Nanobody recognition of a bacterial carboxylesterase

The site on bacterial carboxylesterase 2 presents a mixed chemical surface. Glycine-rich loops expose backbone groups that need hydrogen-bond partners, while methionine, phenylalanine and aliphatic side chains lie among serine, histidine and acidic residues. A binder must cover the nonpolar patches while compensating the polar groups for the water they lose.

Target sequence: MTTSDSLLDCVVLEPGRPATAAVVWLHGLGASGHDFPPIVPELGLPKDHAIRFVFPHAPQIPVTINGGMVMPAWYDILAMDFDRKVDEAGVRRSGQQANALIQRERDRGVAADRIVIAGFSQGGAIAFHAGLRYPERLAGILALSTYIAADCDLENERSLANLDIPILQCHGTQDPMVTPGMGEAARDRLSGLGYQVNWKTYPMQHQVCPQEIDAIGVWLREVLPG

Starting nanobody sequence: EVQLVESGGGLVQPGGSLRLSCAASGFTSEDDYDGWFRQAPGQEREFVAAISYSGGSTDYSDSAEGRFTISRDNAKNTVYLQMNSLKPEDTGVYFCARLVKRRFTSAEAVWGQGTQVTVSS

Co-folded model of the target and the binder:
């Protein structure tokens, strides 16, 4: 039964042969699905890889801390202290939209355990939210310069299918936007629930650096072999 | 580095008109979005209007729709806000802002210094 919900528009990079794996990659606040596609040639993947990369565009919404400026965003930022006022409804809505994109890859013949959900900043918060709750085993969660935006009773909502999901979490030690402490709090929360978080830091701000890109590429080959 | 300078504010009677200008300098991307915001004393900054680089997509707050028109002249790198039928509740400091996009990160809002608009008899 098809609902009235529509899939987000995406930039899609097809591999050179039929896809047997997919990465759904969510961008940061104010960016678009055009932001991260140029990272793919830098990942060092084999030329004959079979990974489809899917980069959705976040919907245009007014963002409260920016005076209501309309921009691509996964959820509203209601206060400068990110964890005191949280747009939980927005986080849940974006999580459902991420789930719909995962389901589309499965409808196209890609097994759930061959799908990575990835995100940067706000997109990373959605990758955590959706990936930890997804009812079937995913290949991994890639969380870049991010935090847990809404706990949403994670302990009771988390999926048993993904209790041992590989998690790569990368963060800049000089990040003024999402502080390293926020990233560490997310790591610690997940570790406290039994997840194994591969936590990597780099001497950078709110960004991606070449060493991080190399690490992502190595990790993707590990979680999406063949 | 993008810098924004507002001008055109002033004192005007209710029912009057003003045209605000936002002159931009520095790098400009065709993906950028520009907007006008305002802040009354003791209140938070609120959205007024926004426009895409091409000018083909515009958005207005409920209070601005029908009375204000945002436009741009890309040759002059300038964004305008034509304000008609002004009311005392339109009084405030008007700021222009640009959403500046950079690769592999979050976009950043860049703000001008503001221009005062006062609607009083």
């Amino acid at each position: 039964m098809t609902t009235s919900d529509s899939l987000l528009d995406c930039v899609v990079l097809e591999p050179g042969r039929p896809a047997t794996a997919a990465v759904v990659w969510l961008h940061g606040l104010g960016a678009s699905g055009h932001d991260f596609p140029p990272i793919v040639p830098e990942l060092g993947l084999p030329k004959d890889h079979a990974i489809r990369f899917v980069f959705p565009h976040a919907p245009q919404i007014p963002v409260t801390i920016n005076g209501g400026m309309v921009m691509p965003a996964w959820y509203d930022i209601l206060a400068m202290d990110f964890d005191r006022k949280v747009d939980e409804a927005g986080v849940r809505r974006s999580g459902q939209q991420a789930n719909a994109l995962i389901q589309r890859e499965r409808d196209r013949g890609v097994a759930a355990d061959r799908i990575v959900i990835a995100g940067f900043s706000q997109g990373g918060a959605i990758a955590f939210h959706a990936g930890l709750r997804y009812p079937e085993r995913l290949a991994g969660i890639l969380a870049l310069s991010t935090y847990i935006a809404a706990d949403c009773d994670l302990e009771n909502e988390r999926s048993l299918a993904n209790l041992d999901i590989p998690i790569l979490q990368c963060h800049g030690t000089q990040d003024p936007m999402v502080t390293p402490g926020m990233g560490e709090a997310a790591r610690d929360r997940l570790s406290g629930l039994g997840y194994q978080v591969n936590w990597k830091t780099y001497p950078m701000q709110h960004q991606v650096c070449p060493q991080e890109i190399d690490a992502i590429g190595v990790w993707l080959r590990e979680v999406l072999p063949g | 580095e993008v810098q924004l300078v507002e001008s055109g504010g002033g004192l005007v009677q209710p029912g009057g008109s003003l045209r605000l200008s936002c002159a931009a300098s520095g790098f400009t991307s065709e993906d950028d979005y520009d907007g006008w915001f305002r802040q009354a004393p003791g209140q938070e900054r609120e959205f007024v209007a926004a426009i895409s680089y091409s000018g083909g997509s515009t958005d207005y707050s409920d209070s601005a729709e029908g009375r204000f028109t945002i436009s741009r002249d890309n040759a002059k790198n300038t964004v305008y806000l034509q304000m008609n039928s002004l009311k005392p509740e339109d009084t405030g400091v008007y700021f222009c802002a640009r959403l500046v996009k950079r690769r592999f990160t979050s976009a950043e809002a860049v703000w001008g210094q503001g221009t005062q608009v006062t609607v009083s008899s």

All structures and binding effects described here are computed, not measured. Numbering runs sequentially along each chain and follows no antibody convention.

The starting nanobody meets the target mainly through its CDR3 loop, supported by framework residues Phe37, Phe47 and Trp111. Each mutant is made from and compared with the baseline, the best design up to that point.

1. Asp59Ile replaces an acidic CDR2 residue that only grazes the target's Val70. The mutant is predicted to bind worse, and Asp59 stays. No reliable bound structure emerges, so the contacts cannot explain why a nonpolar side chain fares poorly beside this valine.

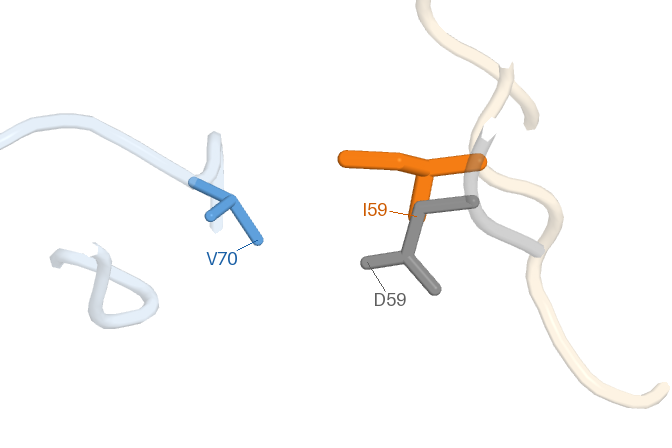
Asp59Ile near target Val70, with the old side chain in gray, the new one in orange and the target in blue. Throughout, dashed lines are the polar contacts of just the one model drawn; only those that persist from model to model count as bonds in the text.

2. Ala109Tyr enlarges a CDR3 residue that lightly brushes target Asn66 and Met69. Predicted binding is weaker, and the baseline stands. The mutant's placement is uncertain, but a long, rigid phenol may be hard to accommodate against this target loop.

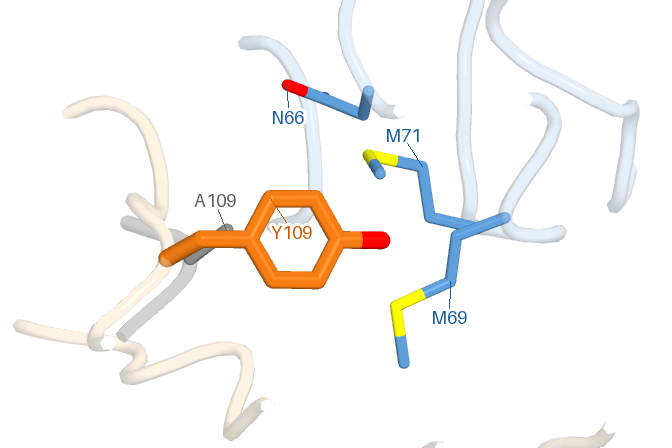
Ala109Tyr with target Asn66, Met69 and Met71.

3. Phe104Ile alters a CDR3 residue that lies against target Asp35, Phe36, Pro38, Ile39 and Val208, and whose backbone hydrogen-bonds to Asp35. The mutant is predicted to bind worse and is set aside. Its new contacts are unresolved. Isoleucine remains hydrophobic, but its shorter, branched shape probably cannot span the surface that the ring covers.

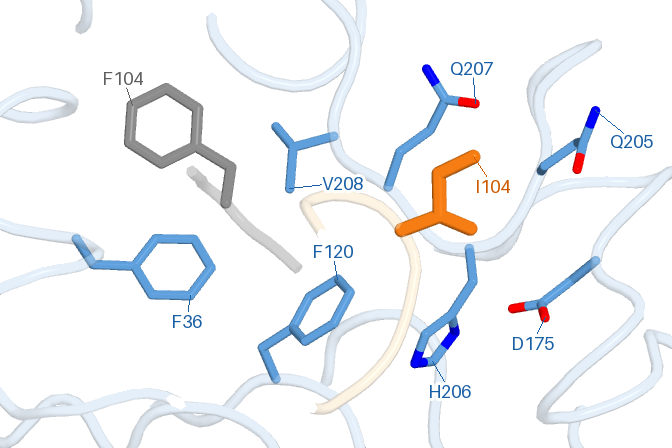
Phe104Ile overlaid on the baseline pose, with target residues including Phe36, Phe120 and Val208.

4. Thr105Ser removes a methyl group in CDR3. The threonine touches target Phe120 and hydrogen-bonds to the backbone of His206, while its own backbone bonds to target Asp35. Predicted binding is stronger, and this mutant becomes the baseline. Serine preserves all these interactions, although the binder's Trp111 loses contact with target Met69. The contacts do not explain the gain; an unbranched residue may let the loop settle more comfortably.

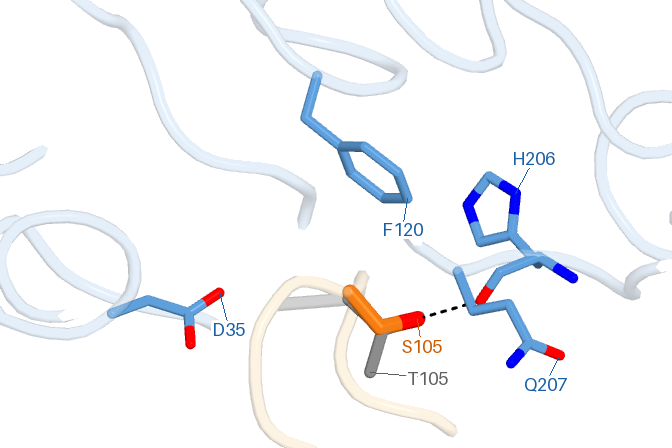
Thr105Ser with target Asp35, Phe120, His206 and Gln207.

5. Phe104Pro exchanges the CDR3 ring that meets target Phe36, Ile39 and their neighbors for proline. The mutant is predicted to bind far worse and is dropped. No dependable complex is obtained. Proline removes both the aromatic surface and the backbone NH, and may distort the loop where it bonds to target Asp35.

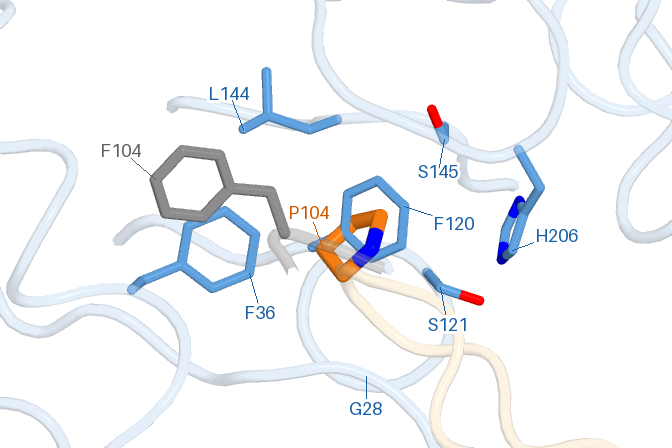
Phe104Pro overlaid on the baseline pose, with target residues including Phe36, Phe120 and His206.

6. Leu99Asn puts an amide in place of a CDR3 side chain that rests on target Gly30, Met69 and Met71 in the starting complex. Predicted binding is much weaker, so leucine stays. The bound arrangement is uncertain, but a polar amide is probably costly to dehydrate against methionines that offer little hydrogen bonding in return.

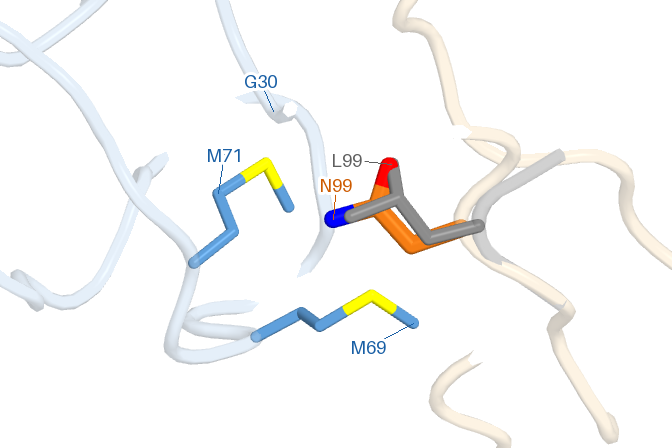
Leu99Asn overlaid on the baseline pose, with target Gly30, Met69 and Met71.

7. Ser106Tyr changes a CDR3 residue that touches target Leu29 and hydrogen-bonds to Ser121 and His206. This mutant is predicted to bind far worse and is not kept. It cannot be placed with confidence. Tyrosine retains a hydroxyl, but carries it beyond a ring that is probably too large for this polar recess.

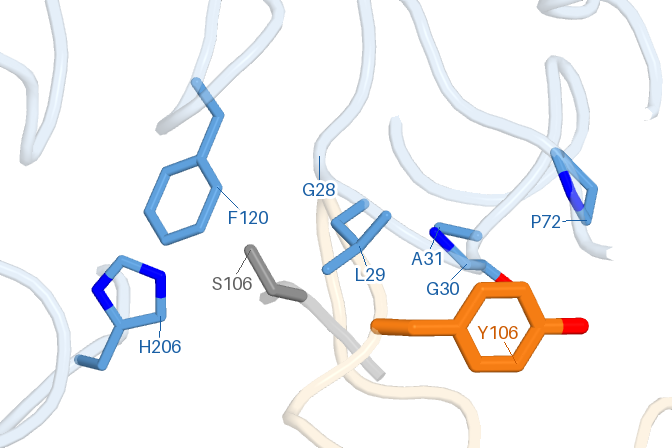
Ser106Tyr overlaid on the baseline pose, with target residues including Leu29, Phe120 and His206.

8. Arg103Tyr substitutes a neutral ring for the CDR3 arginine lying against target Pro38. Predicted binding is far weaker, and arginine remains. No trustworthy structure shows the cause, though losing a flexible cation near the target's acidic Asp35 and Glu42 is a plausible one.

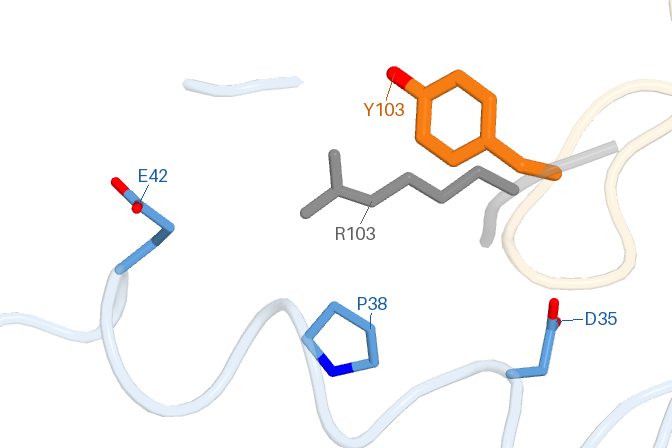
Arg103Tyr with target Asp35, Pro38 and Glu42.

9. Tyr33Thr/Phe104Tyr shrinks a CDR1 residue with no persistent target contact and adds a hydroxyl to the CDR3 ring beside target Phe36, Pro38 and Ile39. The pair is predicted to bind better, and both mutations enter the baseline. Thr33 likewise finds no consistent partner here. Tyr104 keeps the backbone bond to target Asp35 and the earlier packing, except against Pro38, and gains a hydrogen bond to the Ile39 backbone. That bond may help, but neither mutation is tested alone, so the credit cannot be assigned.

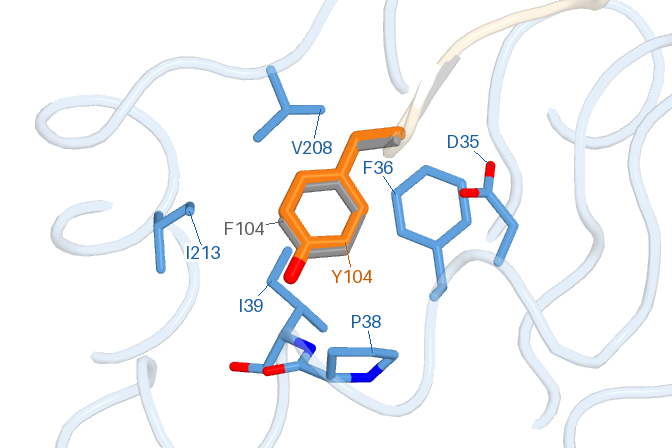
Phe104Tyr with target Asp35, Phe36, Pro38, Ile39, Val208 and Ile213.

10. Ala109Leu extends the CDR3 alanine, which now only skims target Asn66. Predicted binding is much stronger, and the mutation is carried forward. Leucine sits against Asn66, and the binder's Phe47 gains packing with target Gly68 and Met69. A medium-sized aliphatic chain probably fills space that alanine leaves empty and that tyrosine fits poorly.

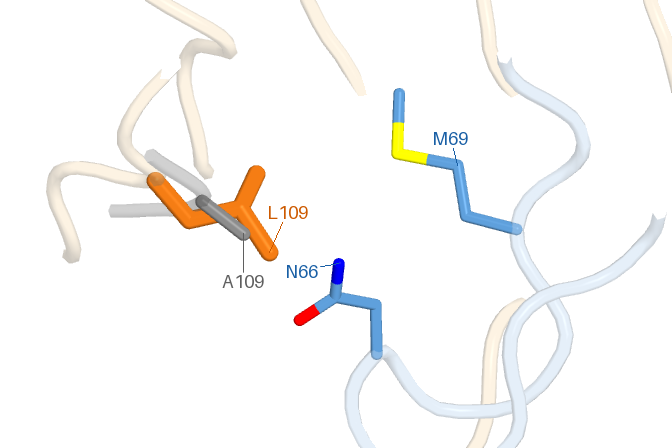
Ala109Leu with target Asn66 and Met69.

11. Ser106Asp places a carboxylate at the CDR3 position bonded to target Ser121 and His206. Predicted binding is essentially unchanged, and the baseline keeps serine. Aspartate retains those bonds, adds one to the target's Leu29 backbone and extends its packing to Gly28 and His206, while binder Arg103 loses its packing against target Asp35. The cost of burying a charge may cancel the added interactions.

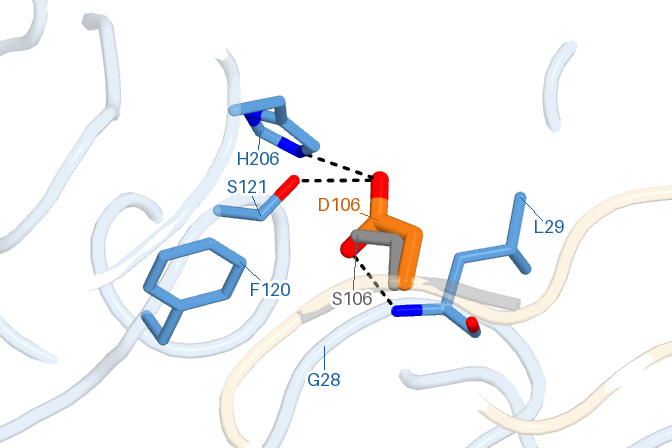
Ser106Asp with target Gly28, Leu29, Phe120, Ser121 and His206.

12. Tyr104Val/Ser106Tyr changes both the CDR3 tyrosine, now bonded to the target backbone at Pro38 and Ile39, and the serine that engages target Ser121 and His206. The mutant is predicted to bind far worse and is discarded. It has no well-defined bound position. Ser106Tyr is already strongly disfavored alone, so valine's share is unclear.

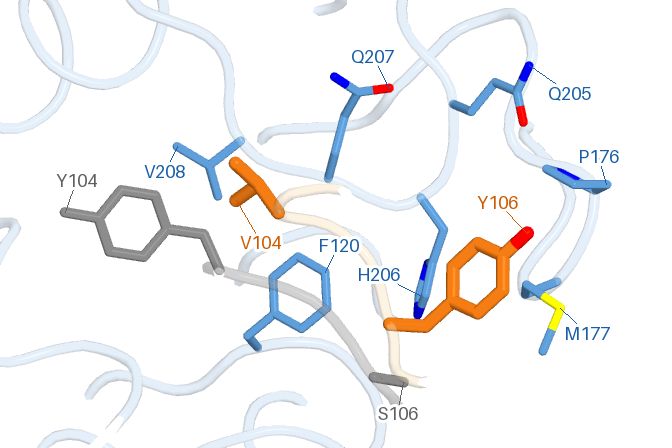
Tyr104Val/Ser106Tyr overlaid on the baseline pose, with target residues including Phe120, His206 and Val208.

13. Asp59Trp brings an indole to the CDR2 position at the edge of target Val70. Predicted binding is much weaker, leaving the baseline as it is. Tryptophan makes no lasting target contact, and binder Leu99 loses its contact with target Met69. The added bulk may disturb the interface while contributing no packing of its own.

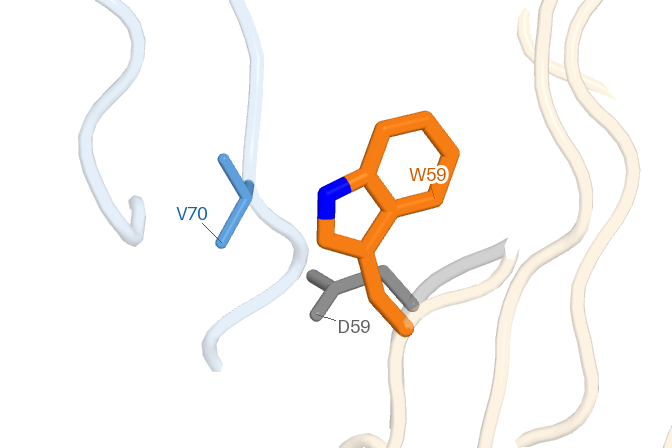
Asp59Trp with target Val70.

14. Asp59Tyr replaces the same aspartate, in marginal contact with target Val70, with a phenol. The mutant is predicted to bind far worse, and aspartate is retained. Tyrosine does lie against target Gln60 and Val70, and binder Leu109 reaches target Met69, but Leu99 again loses that methionine. The new contacts apparently do not repay this loss or the removal of the charge.

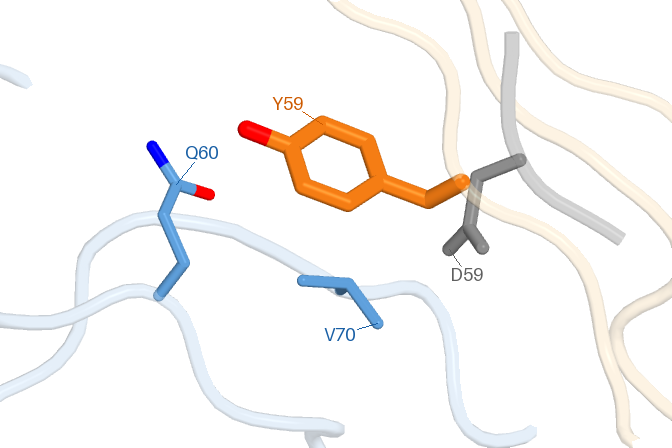
Asp59Tyr with target Gln60 and Val70.

15. Ser106Phe swaps the CDR3 hydroxyl that bonds to target Ser121 and His206 for a phenyl ring. Predicted binding is far weaker, and serine stays. No credible complex is found. As with tyrosine, crowding is the likely cause, and this side chain also cannot replace the hydrogen bonds.

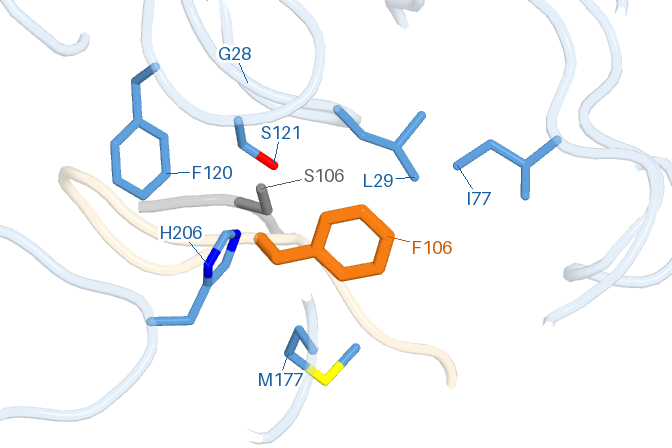
Ser106Phe overlaid on the baseline pose, with target residues including Leu29, Ser121 and His206.

The best design is mutant 10, which carries Tyr33Thr/Phe104Tyr/Thr105Ser/Ala109Leu. It is predicted to bind far better than the starting nanobody, and its interface is modelled with moderate confidence.

Final sequence: EVQLVESGGGLVQPGGSLRLSCAASGFTSEDDTDGWFRQAPGQEREFVAAISYSGGSTDYSDSAEGRFTISRDNAKNTVYLQMNSLKPEDTGVYFCARLVKRRYSSAELVWGQGTQVTVSS

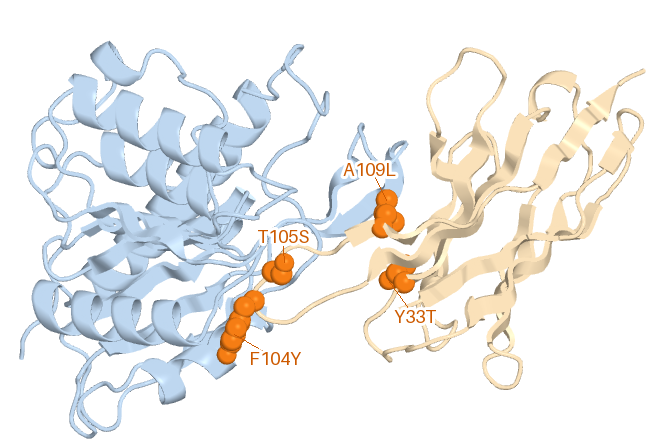
The final complex, with the target in pale blue, the nanobody in pale orange and the side chains that differ from the start as orange spheres.

The predictions favor an interface carried by CDR3. Binder position 104 suits an aromatic ring against target Phe36, Ile39 and Val208, with tyrosine also reaching the target backbone. Positions 105 and 106 suit small polar residues near target His206: serine at both, with aspartate tolerated at 106. Arg103 forms a salt bridge with target Asp35 in the final model. Leucine is favored at 99, against target Met69 and Met71, and at 109, against Asn66. The binder's Thr33, Phe37 and Phe47 also gather around Met69, while its Phe47 and Ala107 pair backbone to backbone with target Gly67 and Leu29, respectively.

The predictions disfavor isoleucine or proline at binder position 104, aromatic rings at 106, asparagine at 99, tyrosine at 103 or 109, and bulky hydrophobic replacements for Asp59. They favor side chains matched in size and polarity to their surroundings over those that merely add contacts.